# Nanobody mutations at a mixed polar and hydrophobic site on RidA

This site on the enamine deaminase RidA (YjgF/YER057c/UK114 family) from *Dielma fastidiosa* intersperses hydrophobic side chains with acidic and basic ones. A binder must cover the former without stranding the latter away from water. All structures and binding outcomes here were computed by a structure prediction model rather than measured.

Target: MIRKIDTKRESSRFVIHQGLAVFTGHISPFADDLRGQSEDILYRYEELMSKFNLKKENIIYYTAYLKDISKADEFNDVWNTWVIRHHEPAGIIVQAVPNQSLPYGDNVQLELSLIVAMEENDVEN

Starting nanobody: QVQLVESGGGSVQAGGSLRLSCAASGSISDFFSVAWFRQAPGKGREGVAVIFSGKTRYDAVKGRFTISQDNAKNTLYLQMNSLKPEDTAMYYCAAEELIQPSPSAGEFQFTFYWGQGTQVTVSS

Folding the sequences together gives this model.
Amino acid sequence: MIRKIDTKRESSRFVIHQGLAVFTGHISPFADDLRGQSEDILYRYEELMSKFNLKKENIIYYTAYLKDISKADEFNDVWNTWVIRHHEPAGIIVQAVPNQSLPYGDNVQLELSLIVAMEENDVEN
Amino acid sequence: QVQLVESGGGSVQAGGSLRLSCAASGSISDFFSVAWFRQAPGKGREGVAVIFSGKTRYDAVKGRFTISQDNAKNTLYLQMNSLKPEDTAMYYCAAEELIQPSPSAGEFQFTFYWGQGTQVTVSS
Repeated sequence: MIRKIDTKRESSRFVIHQGLAVFTGHISPFADDLRGQSEDILYRYEELMSKFNLKKENIIYYTAYLKDISKADEFNDVWNTWVIRHHEPAGIIVQAVPNQSLPYGDNVQLELSLIVAMEENDVEN
Repeated sequence: QVQLVESGGGSVQAGGSLRLSCAASGSISDFFSVAWFRQAPGKGREGVAVIFSGKTRYDAVKGRFTISQDNAKNTLYLQMNSLKPEDTAMYYCAAEELIQPSPSAGEFQFTFYWGQGTQVTVSS
């Protein structure tokens, strides 16, 4: 059975099926620069993963949508400090216009999506 | 239903201080996150500070604004120091609650609440 968390008209915040948690993209309304937005988004993911018993070392895939791809190294500096060594996920960084909608204004520079694997015991439960 | 009511706004001269309060009708320690946002005329709403599960995460005006909570009073605070004219905005309290509306397994929902806002005006 597919478990859905925070299902809205168009999407869910994340869904769990067959041992995988698949997250929608997350943005930060709290920071003015890419480094700050990256740190805030990752902290929110830590809080979400902790709440749902998902482990950071079990992240298997990420997609980072950057407004300005020339700043990829700045995102990578934050990401590489944050990931668990020897558990680095697959992933991609692409240029995209992440957010043009209200109420959060037009300074969104990063949207980040994750896929997290669950441990076998948690899947059966 | 959770209600959030802001207070403490007003007019102040540059360099002054204000403390905003947000009274919650529910237990503030039960929220996934609580935050202050602001919106200046002609701009989008931006996050000022947020607390996740009782831990401070971000303060957008570093060193000048401090978010805190008093769980006994179910109140969220924003201490604003060294105010500048660019801090003029409507300030909103927000909270995010995780609920399980259905007893069926695996169904959860985040419910997001907004206050009505309190105006802060900083004159030079």

Numbering is sequential along each chain, not by an antibody scheme. All mutations are in the binder, and each variant was built on and compared with the running best.

## Val50→Gly/Phe52→Tyr/Tyr58→Phe/Phe110→His

Val50 and Tyr58 in CDR2 touched target Phe30, and binder Phe52 lay against target Tyr43, Arg44 and Glu47. Phe110 in CDR3 contacted target Ile5, Asp6, Lys8, Arg13, Leu48 and Phe52. Predicted affinity fell sharply, and no reliable pose emerged. Weakening two hydrophobic patches at once may have been responsible.

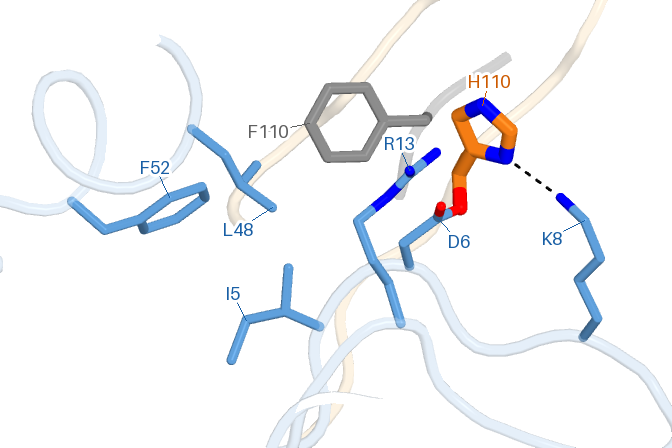
Phe110→His with target Ile5, Arg13, Leu48 and Phe52, the old side chain gray, the new one orange and target residues blue. In every panel, a dashed line is a polar contact in that particular model; the text counts only contacts that most of the models share.

## Thr56→Arg/Leu98→Ile/Ser104→Gly

Leu98 in CDR3 rested on target Lys51 and Phe52, while Thr56 and Ser104 had no lasting contacts. Computed binding went up, and this variant became the running best. Ile98 kept both partners, Arg56 reached target Tyr43, and binder Glu107 formed a salt bridge with target Arg3, although Glu96 lost one with target Arg13. The added contacts plausibly helped, but no single mutation could be credited.

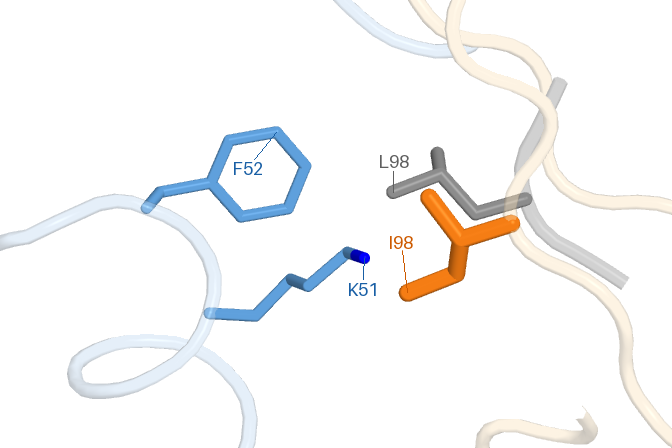
Leu98→Ile beside target Lys51 and Phe52.

## Phe32→Trp/Ile98→Phe/Phe110→Asn

Phe32 in CDR1 touched target Glu47 and Leu48, Ile98 touched target Lys51 and Phe52, and Phe110 covered target Leu48 and Phe52. The variant ranked worse. Phe98 gained partners, but Asn110 only grazed target Lys8, and the Glu107 salt bridge disappeared. A small amide probably could not replace the ring's hydrophobic surface.

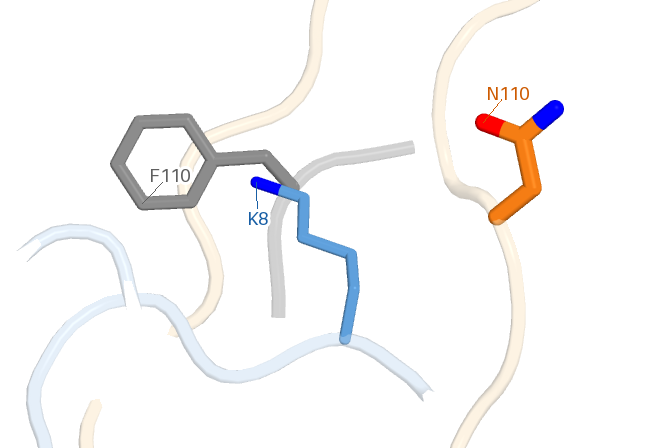
Phe110→Asn near target Lys8, with the old binder superimposed on the new pose.

## Val50→Ile/Phe52→Val/Arg56→Ile

In CDR2, Val50 met target Phe30, binder Phe52 spanned target Tyr43, Arg44 and Glu47, and Arg56 leaned on that tyrosine. The combination was predicted to be severely damaging. Ile50 kept its partner, but Val52 no longer reached target Arg44 and Ile56 lost contact. Short, β-branched side chains may have covered this helix poorly.

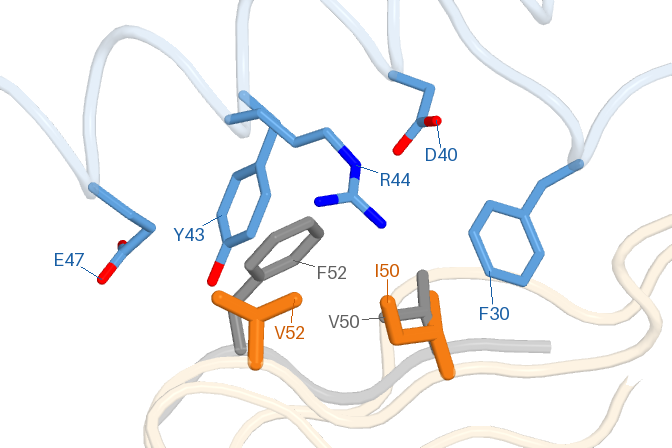
Phe52→Val and Val50→Ile with target Phe30, Tyr43, Arg44 and Glu47.

## Arg56→Val/Pro101→Val/Phe108→Tyr

Arg56 touched target Tyr43, and Pro101 had no steady partner. Phe108 lay on target Phe52 and made a backbone hydrogen bond with target Asp6. These mutations were predicted to be tolerated, with no real change, and were not kept. Tyr108 preserved both interactions and added target Ile5. Val56 lost the tyrosine, suggesting that this contact was dispensable here.

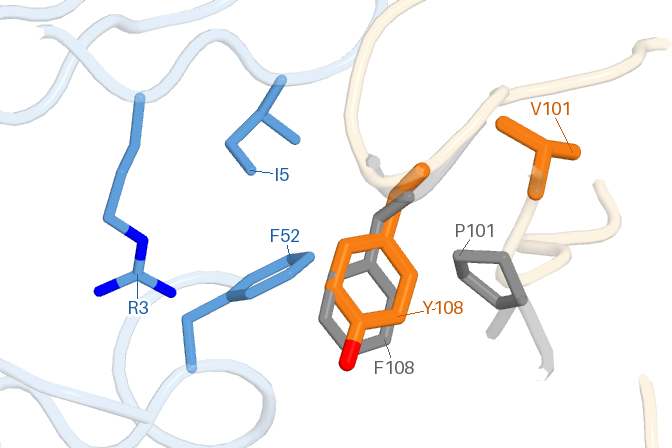
Phe108→Tyr and Pro101→Val with target Arg3, Ile5 and Phe52.

## Phe52→Leu/Ser53→Gly/Ile99→Arg/Phe108→Tyr

Binder Phe52 covered target Tyr43, Arg44 and Glu47, and Ser53 brushed that glutamate. Ile99 lacked a steady partner, while Phe108 met target Asp6 and Phe52. Predicted affinity rose, giving a new running best. Leu52 retained all three partners and added a backbone hydrogen bond to target Tyr43, and Phe32 reached target Lys51. Since Tyr108 had appeared before without a net gain and Arg99 made no steady contact, a better CDR2 fit was the likeliest explanation.

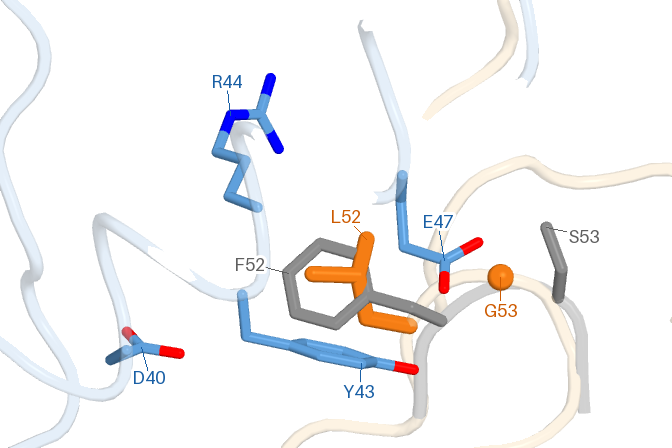
Phe52→Leu and Ser53→Gly against target Tyr43, Arg44 and Glu47.

## Leu52→Lys/Arg56→Lys/Glu96→Val/Phe110→His

Leu52 and Arg56 shared target Tyr43, Glu96 paired with target Arg44, and Phe110 sat on target Leu48 and Phe52. Computed binding dropped steeply, leaving no trustworthy pose. Removing an acid and introducing Lys52 near target Arg44 may have caused repulsion, and His110 offered less hydrophobic surface.

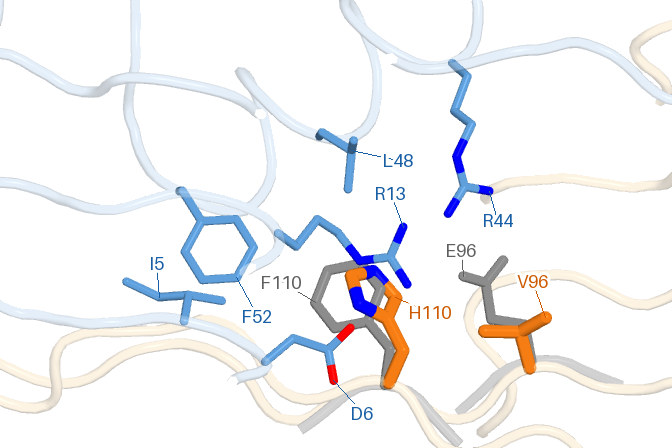
Phe110→His and Glu96→Val with target Arg13, Arg44, Leu48 and Phe52, the variant superimposed on the earlier pose.

## Tyr58→Arg/Gly106→Ser/Gln109→Glu

Tyr58 lay against target Phe30 and Ala31, Gly106 had no stable contact, and Gln109 skimmed target Asp6. Predicted affinity fell. Arg58 formed salt bridges with target Glu39 and Asp40. Ser106 hydrogen-bonded through the backbone to target Arg3, which lost its pairing with Glu107, perhaps a costly exchange.

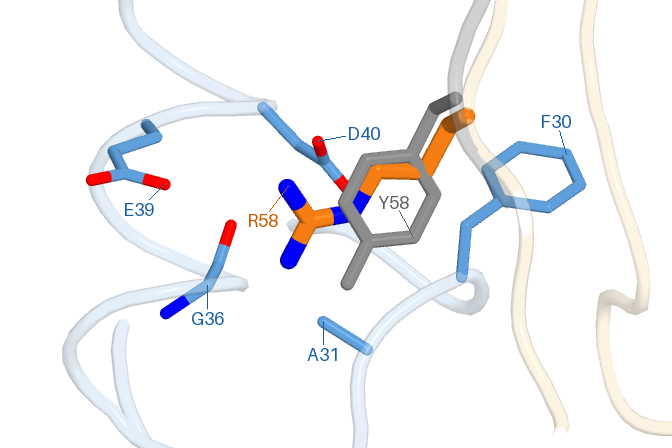
Tyr58→Arg among target Phe30, Ala31, Glu39 and Asp40.

## Tyr58→Arg/Gln109→Glu/Thr111→Ile

Tyr58 and Gln109 started with the same contacts as before, and Thr111 had no steady one. The variant ranked about level and was set aside. Arg58 kept target Phe30 and paired with target Glu39, while the Glu107 salt bridge survived. This implicated Ser106 in the preceding decline, unless Ile111 compensated here.

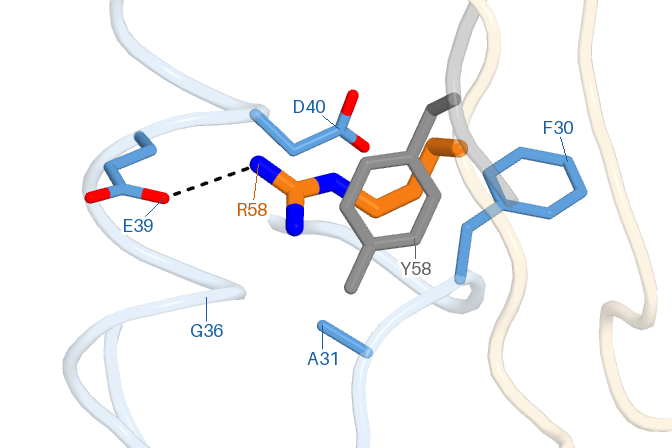
Tyr58→Arg with target Phe30 and Glu39.

## Gly53→Arg/Ile98→Phe/Phe110→Met

Gly53 lightly touched target Glu47, while Ile98 and Phe110 flanked target Phe52. Computed binding went down. Arg53 gained a salt bridge with target Glu47, but Leu52 lost its hydrogen bond, and Met110 gave up target Arg13, Leu48 and Phe52. The new polar contacts apparently did not repay these losses.

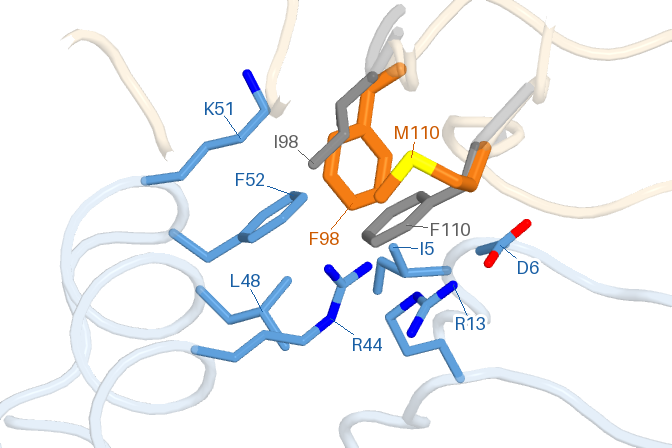
Phe110→Met and Ile98→Phe with target Arg13, Leu48, Lys51 and Phe52.

## Arg56→Trp/Ile98→Val/Tyr108→His

Arg56 met target Tyr43, Ile98 and Tyr108 shared target Phe52, and Tyr108 also bonded to the backbone of target Asp6. The variant ranked far worse, and its pose moved. Trp56 and Val98 kept their partners, but His108 merely brushed target Lys8, and Glu107 parted from target Arg3. The smaller, more polar ring may have loosened CDR3.

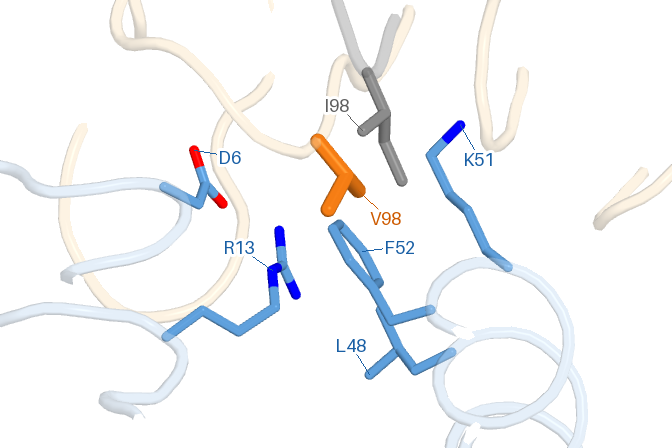
Ile98→Val with target Arg13, Leu48, Lys51 and Phe52.

## Phe32→Ser/Ala35→Ile/Leu52→Ile/Tyr108→Arg

Phe32 and Leu52 lined the target helix around Glu47, Ala35 touched target Phe30, and Tyr108 lay on target Phe52. A large fall in affinity was predicted, with no dependable pose. Losing two aromatic rings, or crowding target Phe30 with isoleucine, could each have contributed.

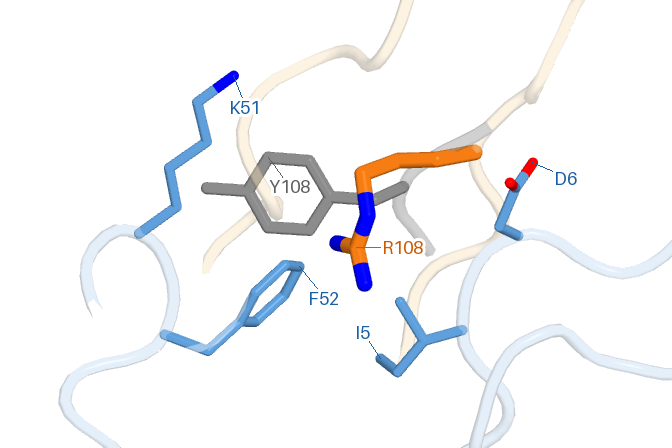
Tyr108→Arg near target Ile5, Asp6, Lys51 and Phe52.

## Gly53→Ser/Arg56→Thr/Ile98→Leu/Gln109→Arg

Gly53 and Gln109 grazed target Glu47 and Asp6, respectively. Arg56 touched target Tyr43, and Ile98 touched target Lys51 and Phe52. These mutations, three of them reversions, were predicted to be strongly damaging. Ser53 hydrogen-bonded to target Glu47, but Thr56 lost contact and the Glu107 salt bridge broke. Undoing earlier gains probably contributed, though the contacts did not explain so large a decline.

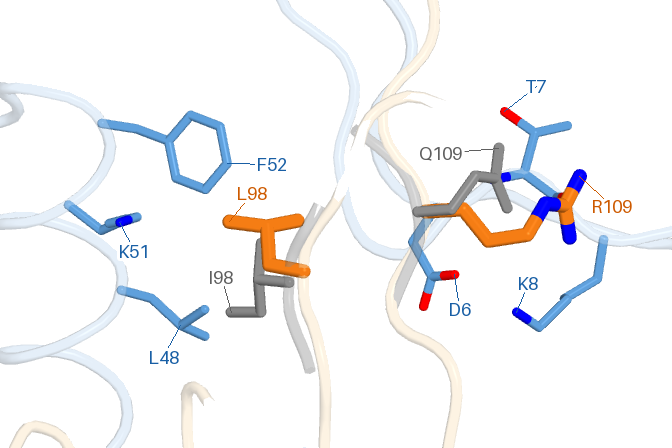
Ile98→Leu and Gln109→Arg with target Asp6, Lys51 and Phe52.

## Gly53→Ser/Arg56→Trp/Tyr108→Asp/Phe110→Trp

Gly53 and Arg56 bordered target Glu47 and Tyr43, while Tyr108 and Phe110 both engaged target Asp6 and Phe52. The variant ranked worse. Asp108 replaced Glu107 as the partner of target Arg3, and Trp110 reached target Phe14 and His26. Both positions lost their backbone hydrogen bonds, which may have outweighed the broader packing.

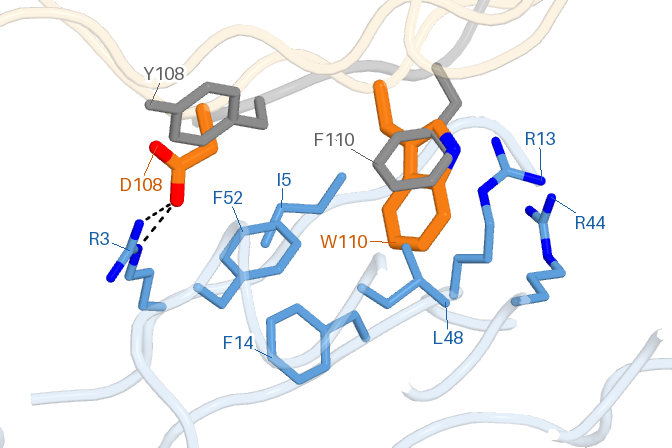
Phe110→Trp and Tyr108→Asp with target Arg3, Ile5, Phe14, Leu48 and Phe52.

## Val50→Tyr/Arg56→Tyr/Glu107→Leu/Tyr108→Leu

Val50 and Arg56 touched target Phe30 and Tyr43, Glu107 paired with target Arg3, and Tyr108 met target Asp6 and Phe52. Computed binding went down greatly, and the pose shifted. Tyr50 hydrogen-bonded to target Asp40, but Leu107 moved to target Glu10, Leu108 lost contact, and Phe110 left target Leu48 and Phe52. CDR3 had probably lost its anchoring.

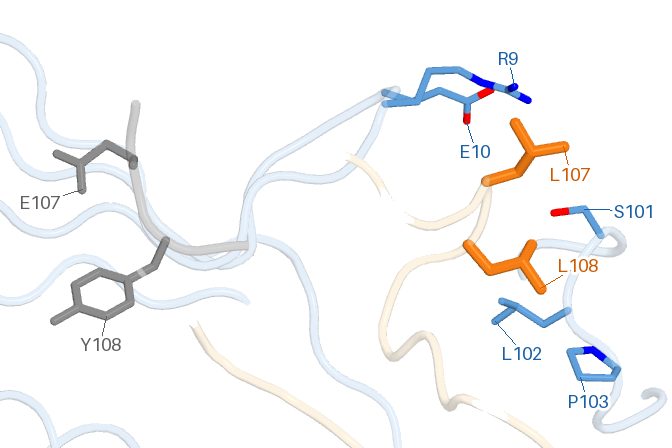
Glu107→Leu and Tyr108→Leu near target Arg9, Glu10 and Pro103, with the old binder superimposed on the new pose.

## Final design and preferences of the site

The best design combined Thr56→Arg/Leu98→Ile/Ser104→Gly with Phe52→Leu/Ser53→Gly/Ile99→Arg/Phe108→Tyr. It ranked far better than the start, with a confidently predicted interface.

Final nanobody: QVQLVESGGGSVQAGGSLRLSCAASGSISDFFSVAWFRQAPGKGREGVAVILGGKRRYDAVKGRFTISQDNAKNTLYLQMNSLKPEDTAMYYCAAEEIRQPSPGAGEYQFTFYWGQGTQVTVSS

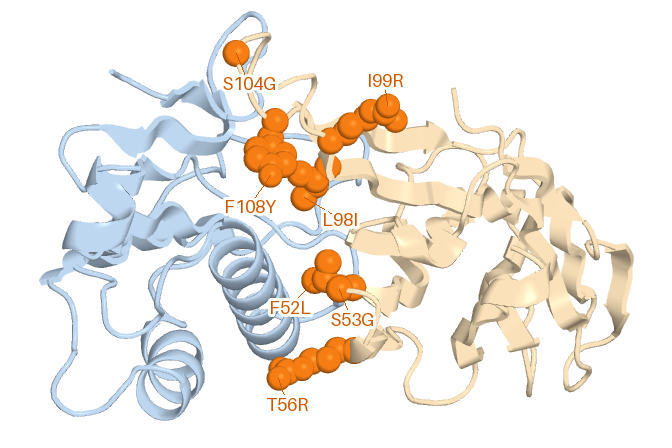
The final complex, with the target pale blue, the binder pale orange and side chains differing from the start as orange spheres.

Because mutations came in groups, individual preferences remained inferences. The predictions favored hydrophobic cover of target Leu48 and Phe52 by binder Phe32, Ile98, Phe110 and a phenylalanine or tyrosine at 108. Backbone hydrogen bonds from positions 108 and 110 to target Asp6 and Lys8 completed this patch. Leucine at binder position 52, beside Gly53, suited the helix at target Tyr43, while Ala35, Val50 and framework Phe37 surrounded target Phe30. The acids Glu96 and Glu107 matched target Arg44 and Arg3, whereas positions 56 and 58 allowed some variation.

The predictions disfavored every variant that replaced Phe110, put anything other than phenylalanine or tyrosine at 108, or broke the pairing of Glu107 with target Arg3. Extra salt bridges were not predicted to make up for lost hydrophobic packing or backbone hydrogen bonds.